# Substitutions in a minibinder against an addiction module antitoxin

The target is an addiction module antitoxin from Bacillota.

Target sequence: MFEIIATEQFEKDIKFYKRKKKFTNIDDDIDAIIEELEEGNLIGDELKGLELPSNEHSFKVRVANSNTNVGKSNGYRLIYYVVKDDLTIFLLTVYYKKEQEDITVREIVGLIEKYCMD

Starting binder sequence: GLSTPAARRFLARRLRSALFMYELGLRRAARRAGRRGQPPDPREVRAIDERYVRAVRQILREAA

Predicted starting complex, target first:
């Protein structure tokens, strides 16, 4: 079982989408993802170019948005970071693709450095 | 230990995350119950409570 740690950025993102965008279903939309990750199923596409140590990985998961009835291709992107030796997964950020086209390597590395280094 | 500011921040982050996950679990249970027109399932709530307590205990054990 992996420990799932939501970063302050991830919590802020959830609050933003729920409160400002009124995507009240976001808890349900991400729930299945969190369950998979707790079981150690590292779903999604591994992100390249981060230059991480061999036991560390980052992934992007495509998630449907049930509030706007869009499928995975146009829904949310959930970014997470895995430290395998520690059995730990950090939920770095979640964004809705229609509001943010993509996320950069610099942004992902910045989140890891800010919330996951210790 | 808790001797450095970084270690204290990381401990706080783990505890904040545990609370966030707990509250998320309770909201999901409430939504399921609302769709059925019933109070939340006591077994589901107990499992959510127990998971939270275990997480907090583990976090504190590792910080000692």
């Amino acid at each position: 079982m992996f420990e799932i740690i939501a970063t302050e950025q991830f919590e802020k993102d959830i609050k933003f989408y729920k409160r400002k965008k009124k995507f009240t279903n976001i808890d349900d939309d991400i729930d299945a993802i969190i369950e998979e990750l707790e079981e150690g199923n590292l779903i999604g596409d591994e992100l390249k170019g981060l230059e991480l140590p061999s036991n560390e990985h980052s992934f992007k998961v495509r998630v449907a948005n049930s509030n706007t009835n869009v499928g995975k291709s146009n829904g949310y992107r959930l970014i997470y970071y895995v430290v395998k030796d520690d059995l730990t997964i950090f939920l770095l950020t979640v964004y809705y693709k229609k509001e943010q086209e993509d996320i950069t390597v610099r942004e992902i590395v910045g989140l890891i450095e800010k919330y996951c280094m210790d | 230990g808790l001797s450095t500011p970084a270690a204290r921040r990381f401990l706080a982050r783990r505890l904040r995350s545990a609370l966030f996950m707990y509250e998320l679990g309770l909201r999901r249970a409430a939504r399921r119950a609302g769709r059925r027109g019933q109070p939340p399932d006591p077994r589901e709530v107990r499992a959510i409570d127990e998971r939270y307590v275990r997480a907090v205990r583990q976090i504190l054990r590792e910080a000692a």

All structures and binding outcomes here are computed predictions, and none comes from an experiment.

## 1. F20H

With F20H in the binder's first helix, the design scores far below the starting sequence, our first reference. F20 rests against target A6, F10, E11 and I14, whereas the histidine variant cannot be placed reliably. A smaller, polar ring probably suits this largely hydrophobic patch poorly.

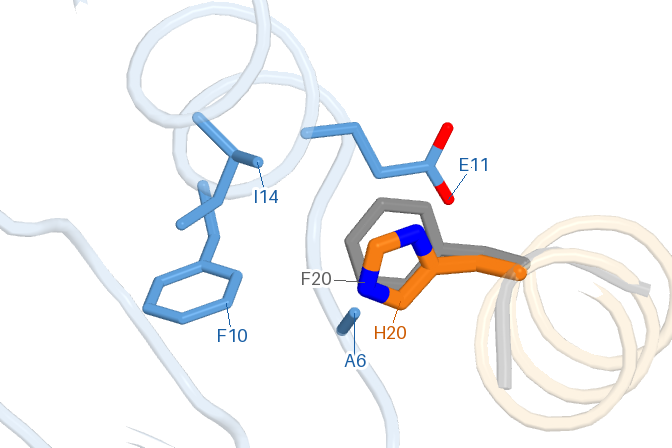
F20H laid onto the earlier pose, with the old side chain gray, the new one orange, and target A6, F10, E11 and I14 blue. Here and below, any dashes link polar atoms that lie close in one sampled model; the text follows the consensus of the predictions, so the two can differ.

## 2. A6H

A6H, in the binder's first helix, leaves the design about as likely to bind, by the model. Alanine only grazes target D118, while histidine hydrogen bonds to its backbone. Binder R9 also gains a salt bridge to D118, and binder F10 meets target C116. The added contacts bring no clear benefit, and alanine stays.

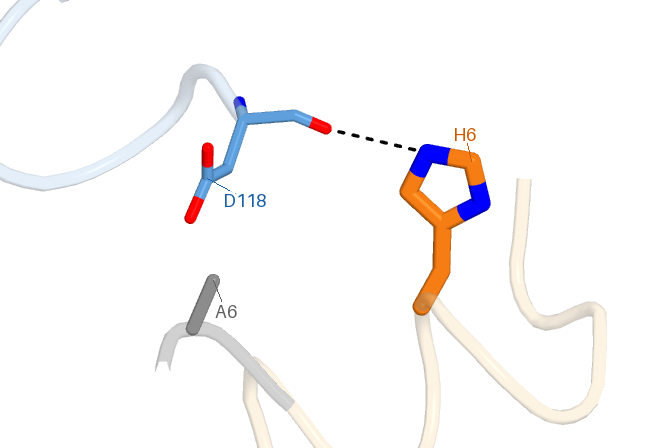
A6H beside target D118, with the old binder laid onto the new pose.

## 3. R51D

The design with R51D, in the second helix, scores level with the reference. The salt bridge to target E38 disappears, and aspartate finds no lasting partner, which suggests that this bridge is dispensable here. The substitution is not kept.

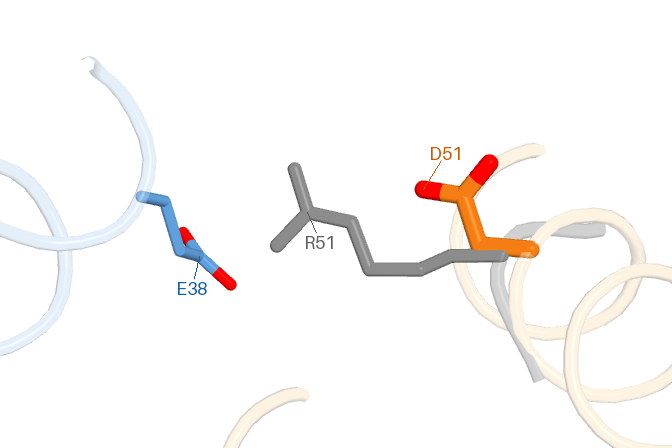
R51D shown with target E38.

## 4. F20L

F20L is expected to give a much weaker binder. The ring's contacts with target A6, F10, E11 and I14 give way to an uncertain placement of the binder. Leucine is also hydrophobic, so the patch seems to need the size or flat shape of phenylalanine as well.

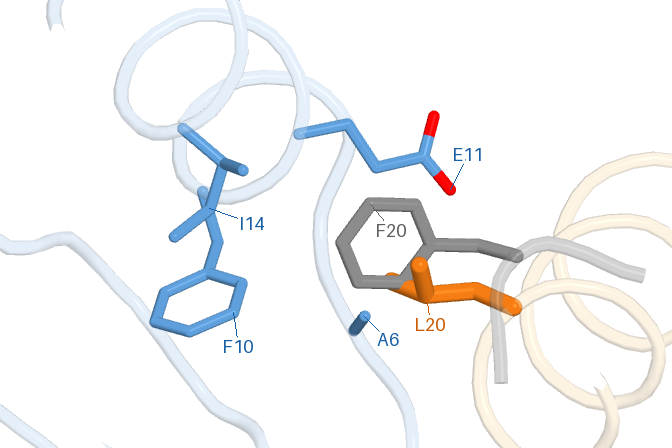
F20L among target A6, F10, E11 and I14.

## 5. F10W

Predicted binding is essentially unchanged by F10W in the binder's first helix. Tryptophan retains phenylalanine's contacts with target F90 and D118 and also reaches I5, while binder R13 stops leaning on target E8. The gain and loss may cancel, and the reference stands.

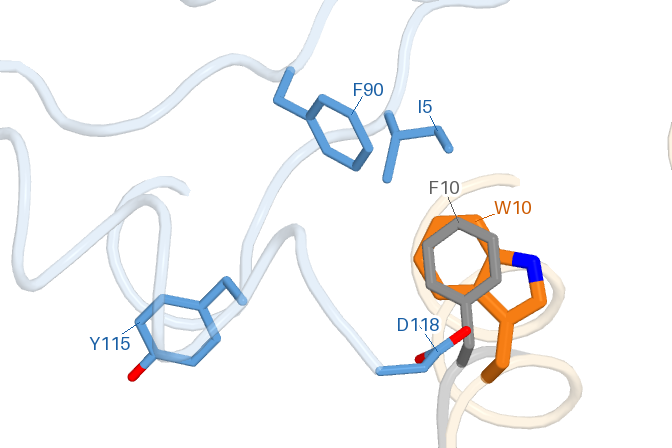
F10W with target I5, F90, Y115 and D118.

## 6. R14E

R14E, in the first helix, makes the design far less likely to bind, by the model. Arginine forms a salt bridge with target E3, and the glutamate variant has no dependable bound arrangement. Reversing the charge probably turns attraction into repulsion.

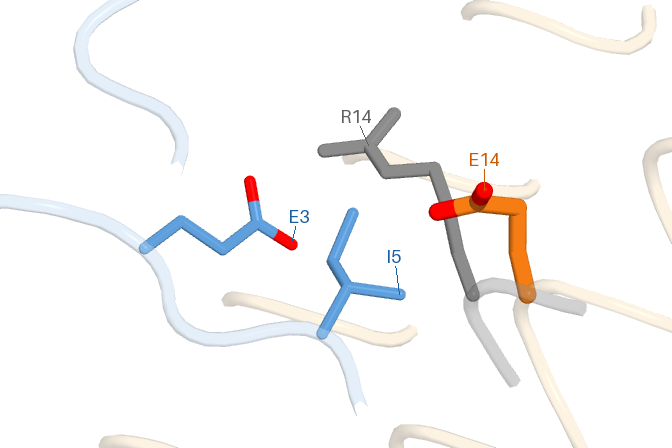
R14E near target E3 and I5.

## 7. F10R

With F10R, the design scores above the reference. Phenylalanine lies against target F90 and D118, but arginine only brushes D118. Nearby, binder A6 settles against D118, and binder R13 forms a salt bridge with it, giving up its contacts with target E8 and its hydrogen bond to the backbone of target Y115.

The benefit may come from this rearrangement, or from extra positive charge near the target's acidic C terminus. F10R is carried forward in the new reference.

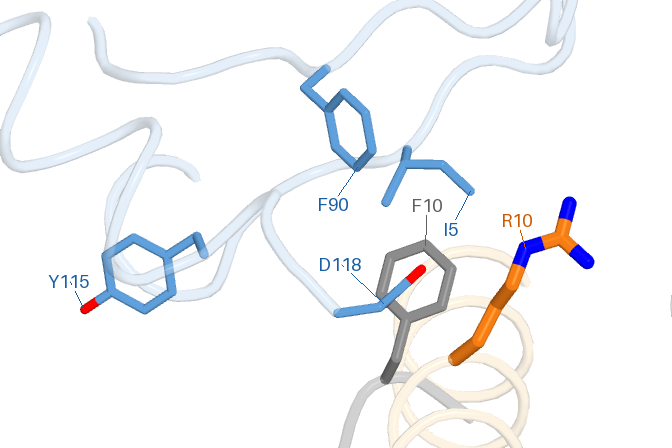
F10R with target I5, F90, Y115 and D118.

## 8. R16I

A much weaker binder is expected from R16I in the first helix. In the current reference, R16 lies along target E8 and E11 and forms a salt bridge with E8. Isoleucine hardly reaches E11, and binder A6, R13 and R28 also lose contacts. A short, uncharged side chain is probably a poor match for these glutamates.

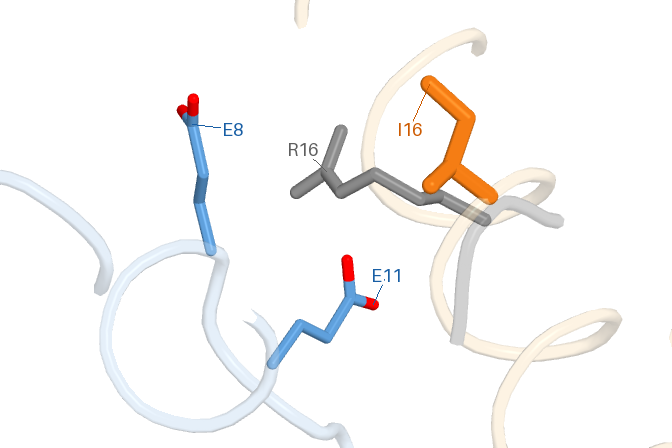
R16I facing target E8 and E11.

## 9. L24A

L24A, in the first helix, scores far below the reference. Leucine sits against target D27, whereas alanine just skims D31. Other contacts shift: binder R27 gains a salt bridge to target D31, while binder R28 loses one to target D28. Leucine's bulk may help seat the helix.

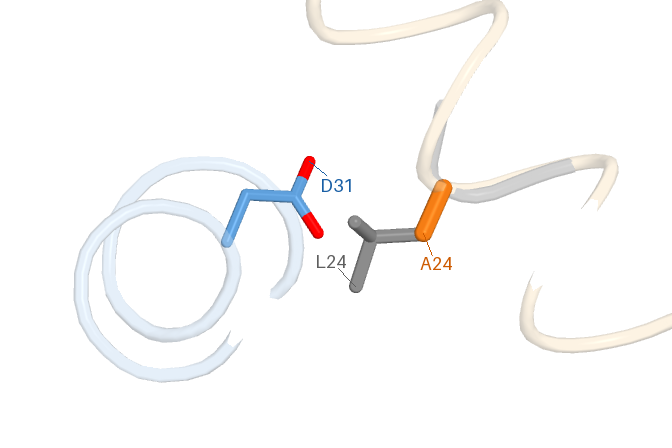
L24A near target D31, with the old binder laid onto the new pose.

## 10. R51Y

By the model, the R51Y design is less likely to bind. The salt bridge to target E38 becomes a glancing contact, and binder R28 loses its bridge to target D28. Aspartate was tolerated here in the earlier reference, so losing the E38 bridge is unlikely to be the whole explanation.

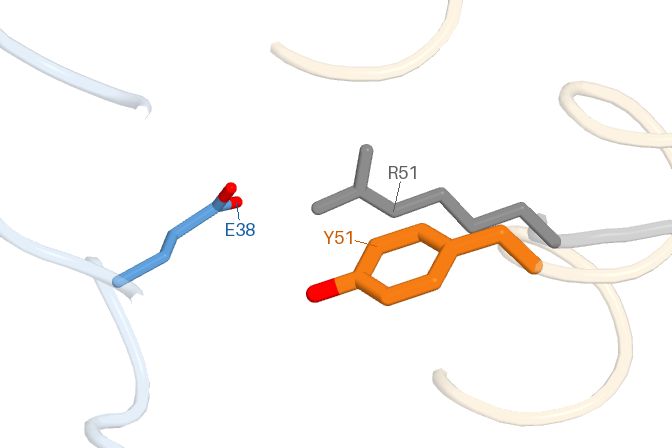
R51Y beside target E38.

## 11. F20L

F20L, now in the reference carrying R10, again scores far lower. Phenylalanine still covers target A6, F10, E11 and I14, and with leucine no trustworthy complex emerges. The gain at binder position 10 apparently cannot make up for the missing ring.

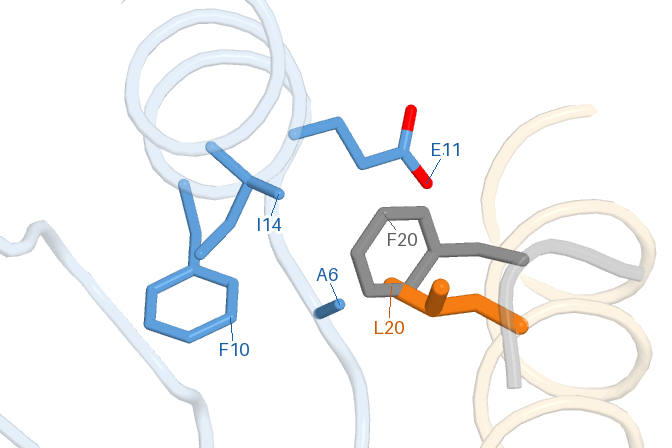
F20L with target A6, F10, E11 and I14.

## 12. F20N

The F20N design is expected to be a far weaker binder. It docks differently, with asparagine away from phenylalanine's patch, touching target E3 and I5 and hydrogen bonding to E3. This suggests that F20 helps set the position of the whole binder.

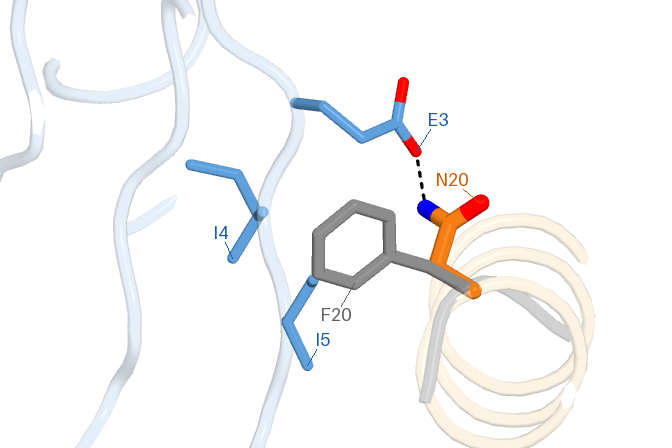
F20N with target E3, I4 and I5, the old binder laid onto the new pose.

## 13. R31Y

R31Y, late in the first helix, scores below the reference. Arginine hydrogen bonds to target N25 and pairs with the charge of D28, while tyrosine simply rests on D28. Elsewhere contacts are both gained and lost, with binder R32 now bridging to target D31 and binder M21 leaving target I34. Losing the hydrogen bond to N25 may contribute to the drop.

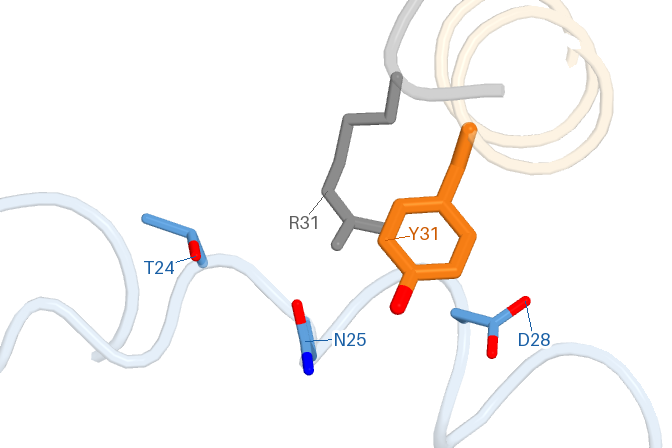
R31Y near target T24, N25 and D28.

## 14. R51K

R51K makes the design more likely to bind, by the model. Lysine forms the same salt bridge with target E38 as arginine, so the contacts do not explain the improvement. The reference now carries F10R and R51K.

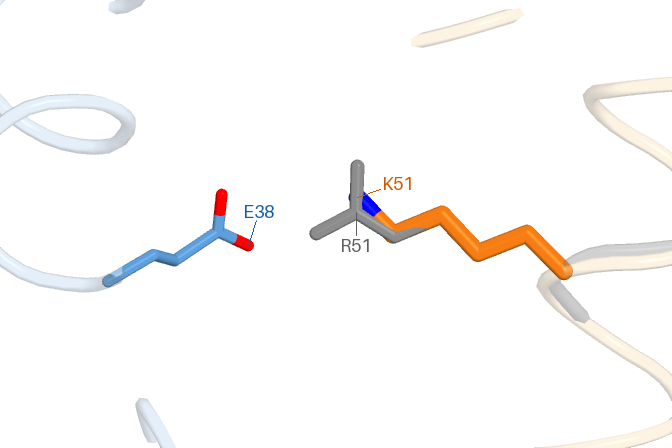
R51K opposite target E38.

## 15. F20N

In this new reference, F20N once more scores far lower. The binder again shifts, trading the ring's contacts with target A6, F10, E11 and I14 for contacts with E3 and I5 and a hydrogen bond to the I4 backbone. These seem a poor replacement for covering the hydrophobic patch.

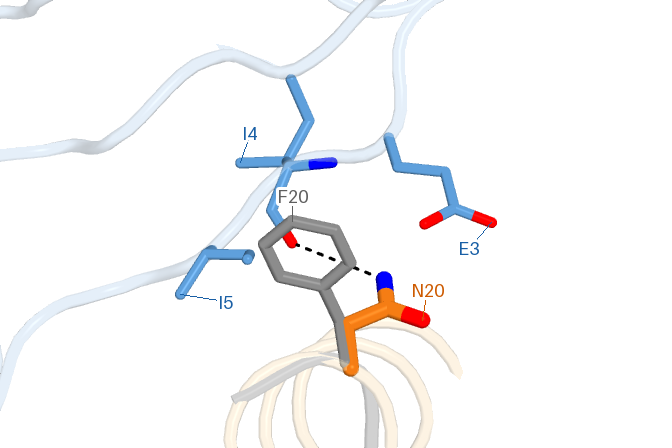
F20N near target E3, I4 and I5, the old binder laid onto the new pose.

## 16. L24E

L24E is expected to yield a weaker binder. Glutamate keeps leucine's contact with target D27 and adds a salt bridge to target K18, but it puts negative charge beside D27, and binder R27 loses its bridge to that residue. Together with L24A, this points to a need for bulk without negative charge.

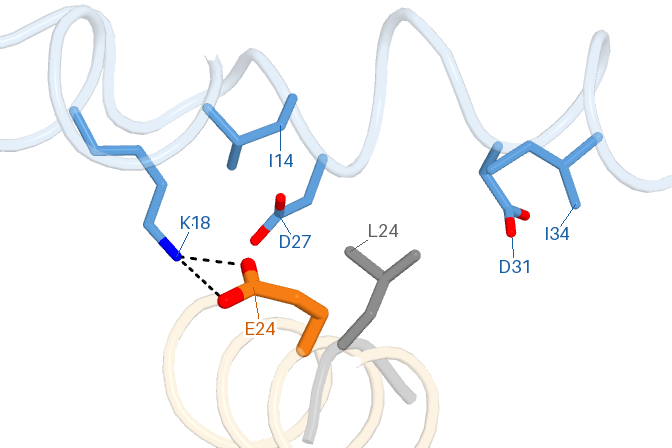
L24E among target I14, K18, D27, D31 and I34.

## 17. S17F

With S17F in the first helix, the model finds binding far less likely. Serine tucks against target I5 and hydrogen bonds to the backbone of I4 and A6 in the same strand. The variant cannot be docked with confidence, probably because phenylalanine is too large and has no hydroxyl for hydrogen bonding.

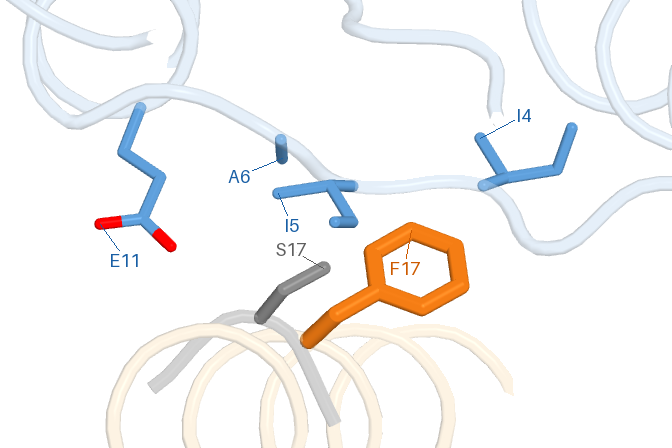
S17F with target I4, I5, A6 and E11.

## 18. M21F

M21F, in the first helix, scores above the reference. Methionine touches target I4 and I34, and phenylalanine keeps both while reaching target A6 and L91. Binder L24 also gains contact with target I30. The ring appears to fill this hydrophobic site more completely, and M21F joins the reference.

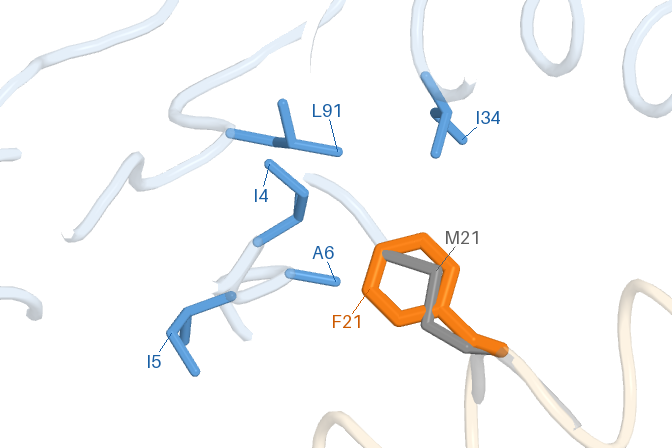
M21F among target I4, I5, A6, I34 and L91.

## 19. R31H

The R31H design scores about the same as the reference. Here arginine lies against target T24 and N25 and hydrogen bonds to both, while histidine keeps only the bond to N25. That bond, which tyrosine lacked, may be enough. Arginine is retained.

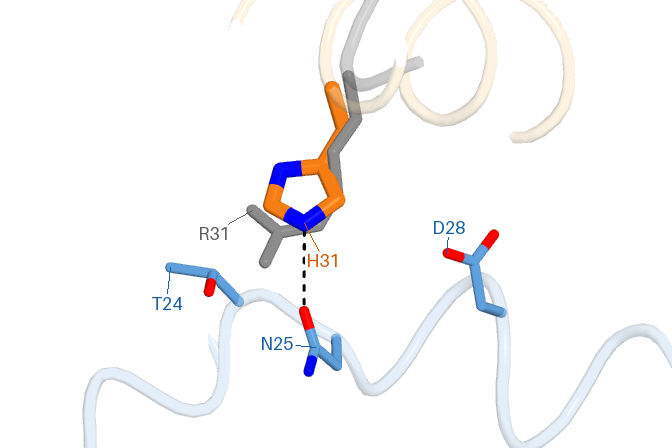
R31H near target T24, N25 and D28.

## What this target wants from a binder

The best design overall is design 18, which combines F10R, M21F and R51K. It scores far above the start, and its interface is predicted with confidence.

Final binder sequence: GLSTPAARRRLARRLRSALFFYELGLRRAARRAGRRGQPPDPREVRAIDEKYVRAVRQILREAA

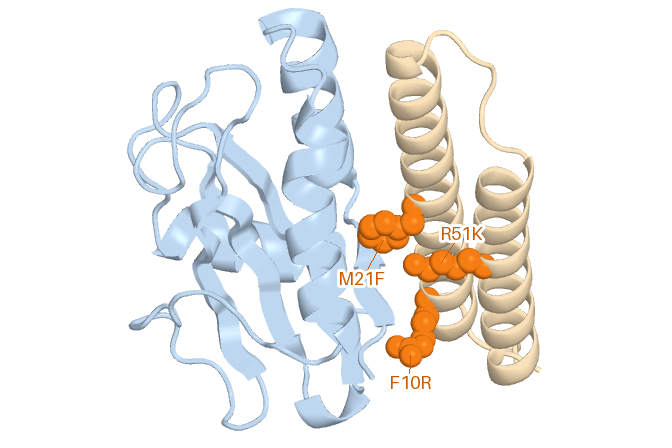
The final complex, with the target pale blue, the binder pale orange, and side chains that differ from the start as orange spheres.

The predictions favor a first helix with a small polar residue and two aromatic rings at the center of the interface. Binder S17 hydrogen bonds to the target's strand, F20 covers the patch around target A6 and F10, and F21 reaches target I4, I34 and L91. Beside them, binder L24 supplies uncharged bulk.

Around this core, the predictions favor positive side chains facing the target's acidic residues, most clearly binder R14 at target E3 and binder R16 at target E8. Binder R13, R27 and R28 also form salt bridges, though they were never substituted. The binder's edges are more forgiving: arginine does best among the residues tried at position 10, lysine does best at 51, and either arginine or histidine serves at 31.

The substitutions to avoid, by the model, are histidine, leucine or asparagine at binder position 20, a bulky ring at 17, alanine at 24, glutamate at 14 or 24, isoleucine at 16, and tyrosine at 31 or 51.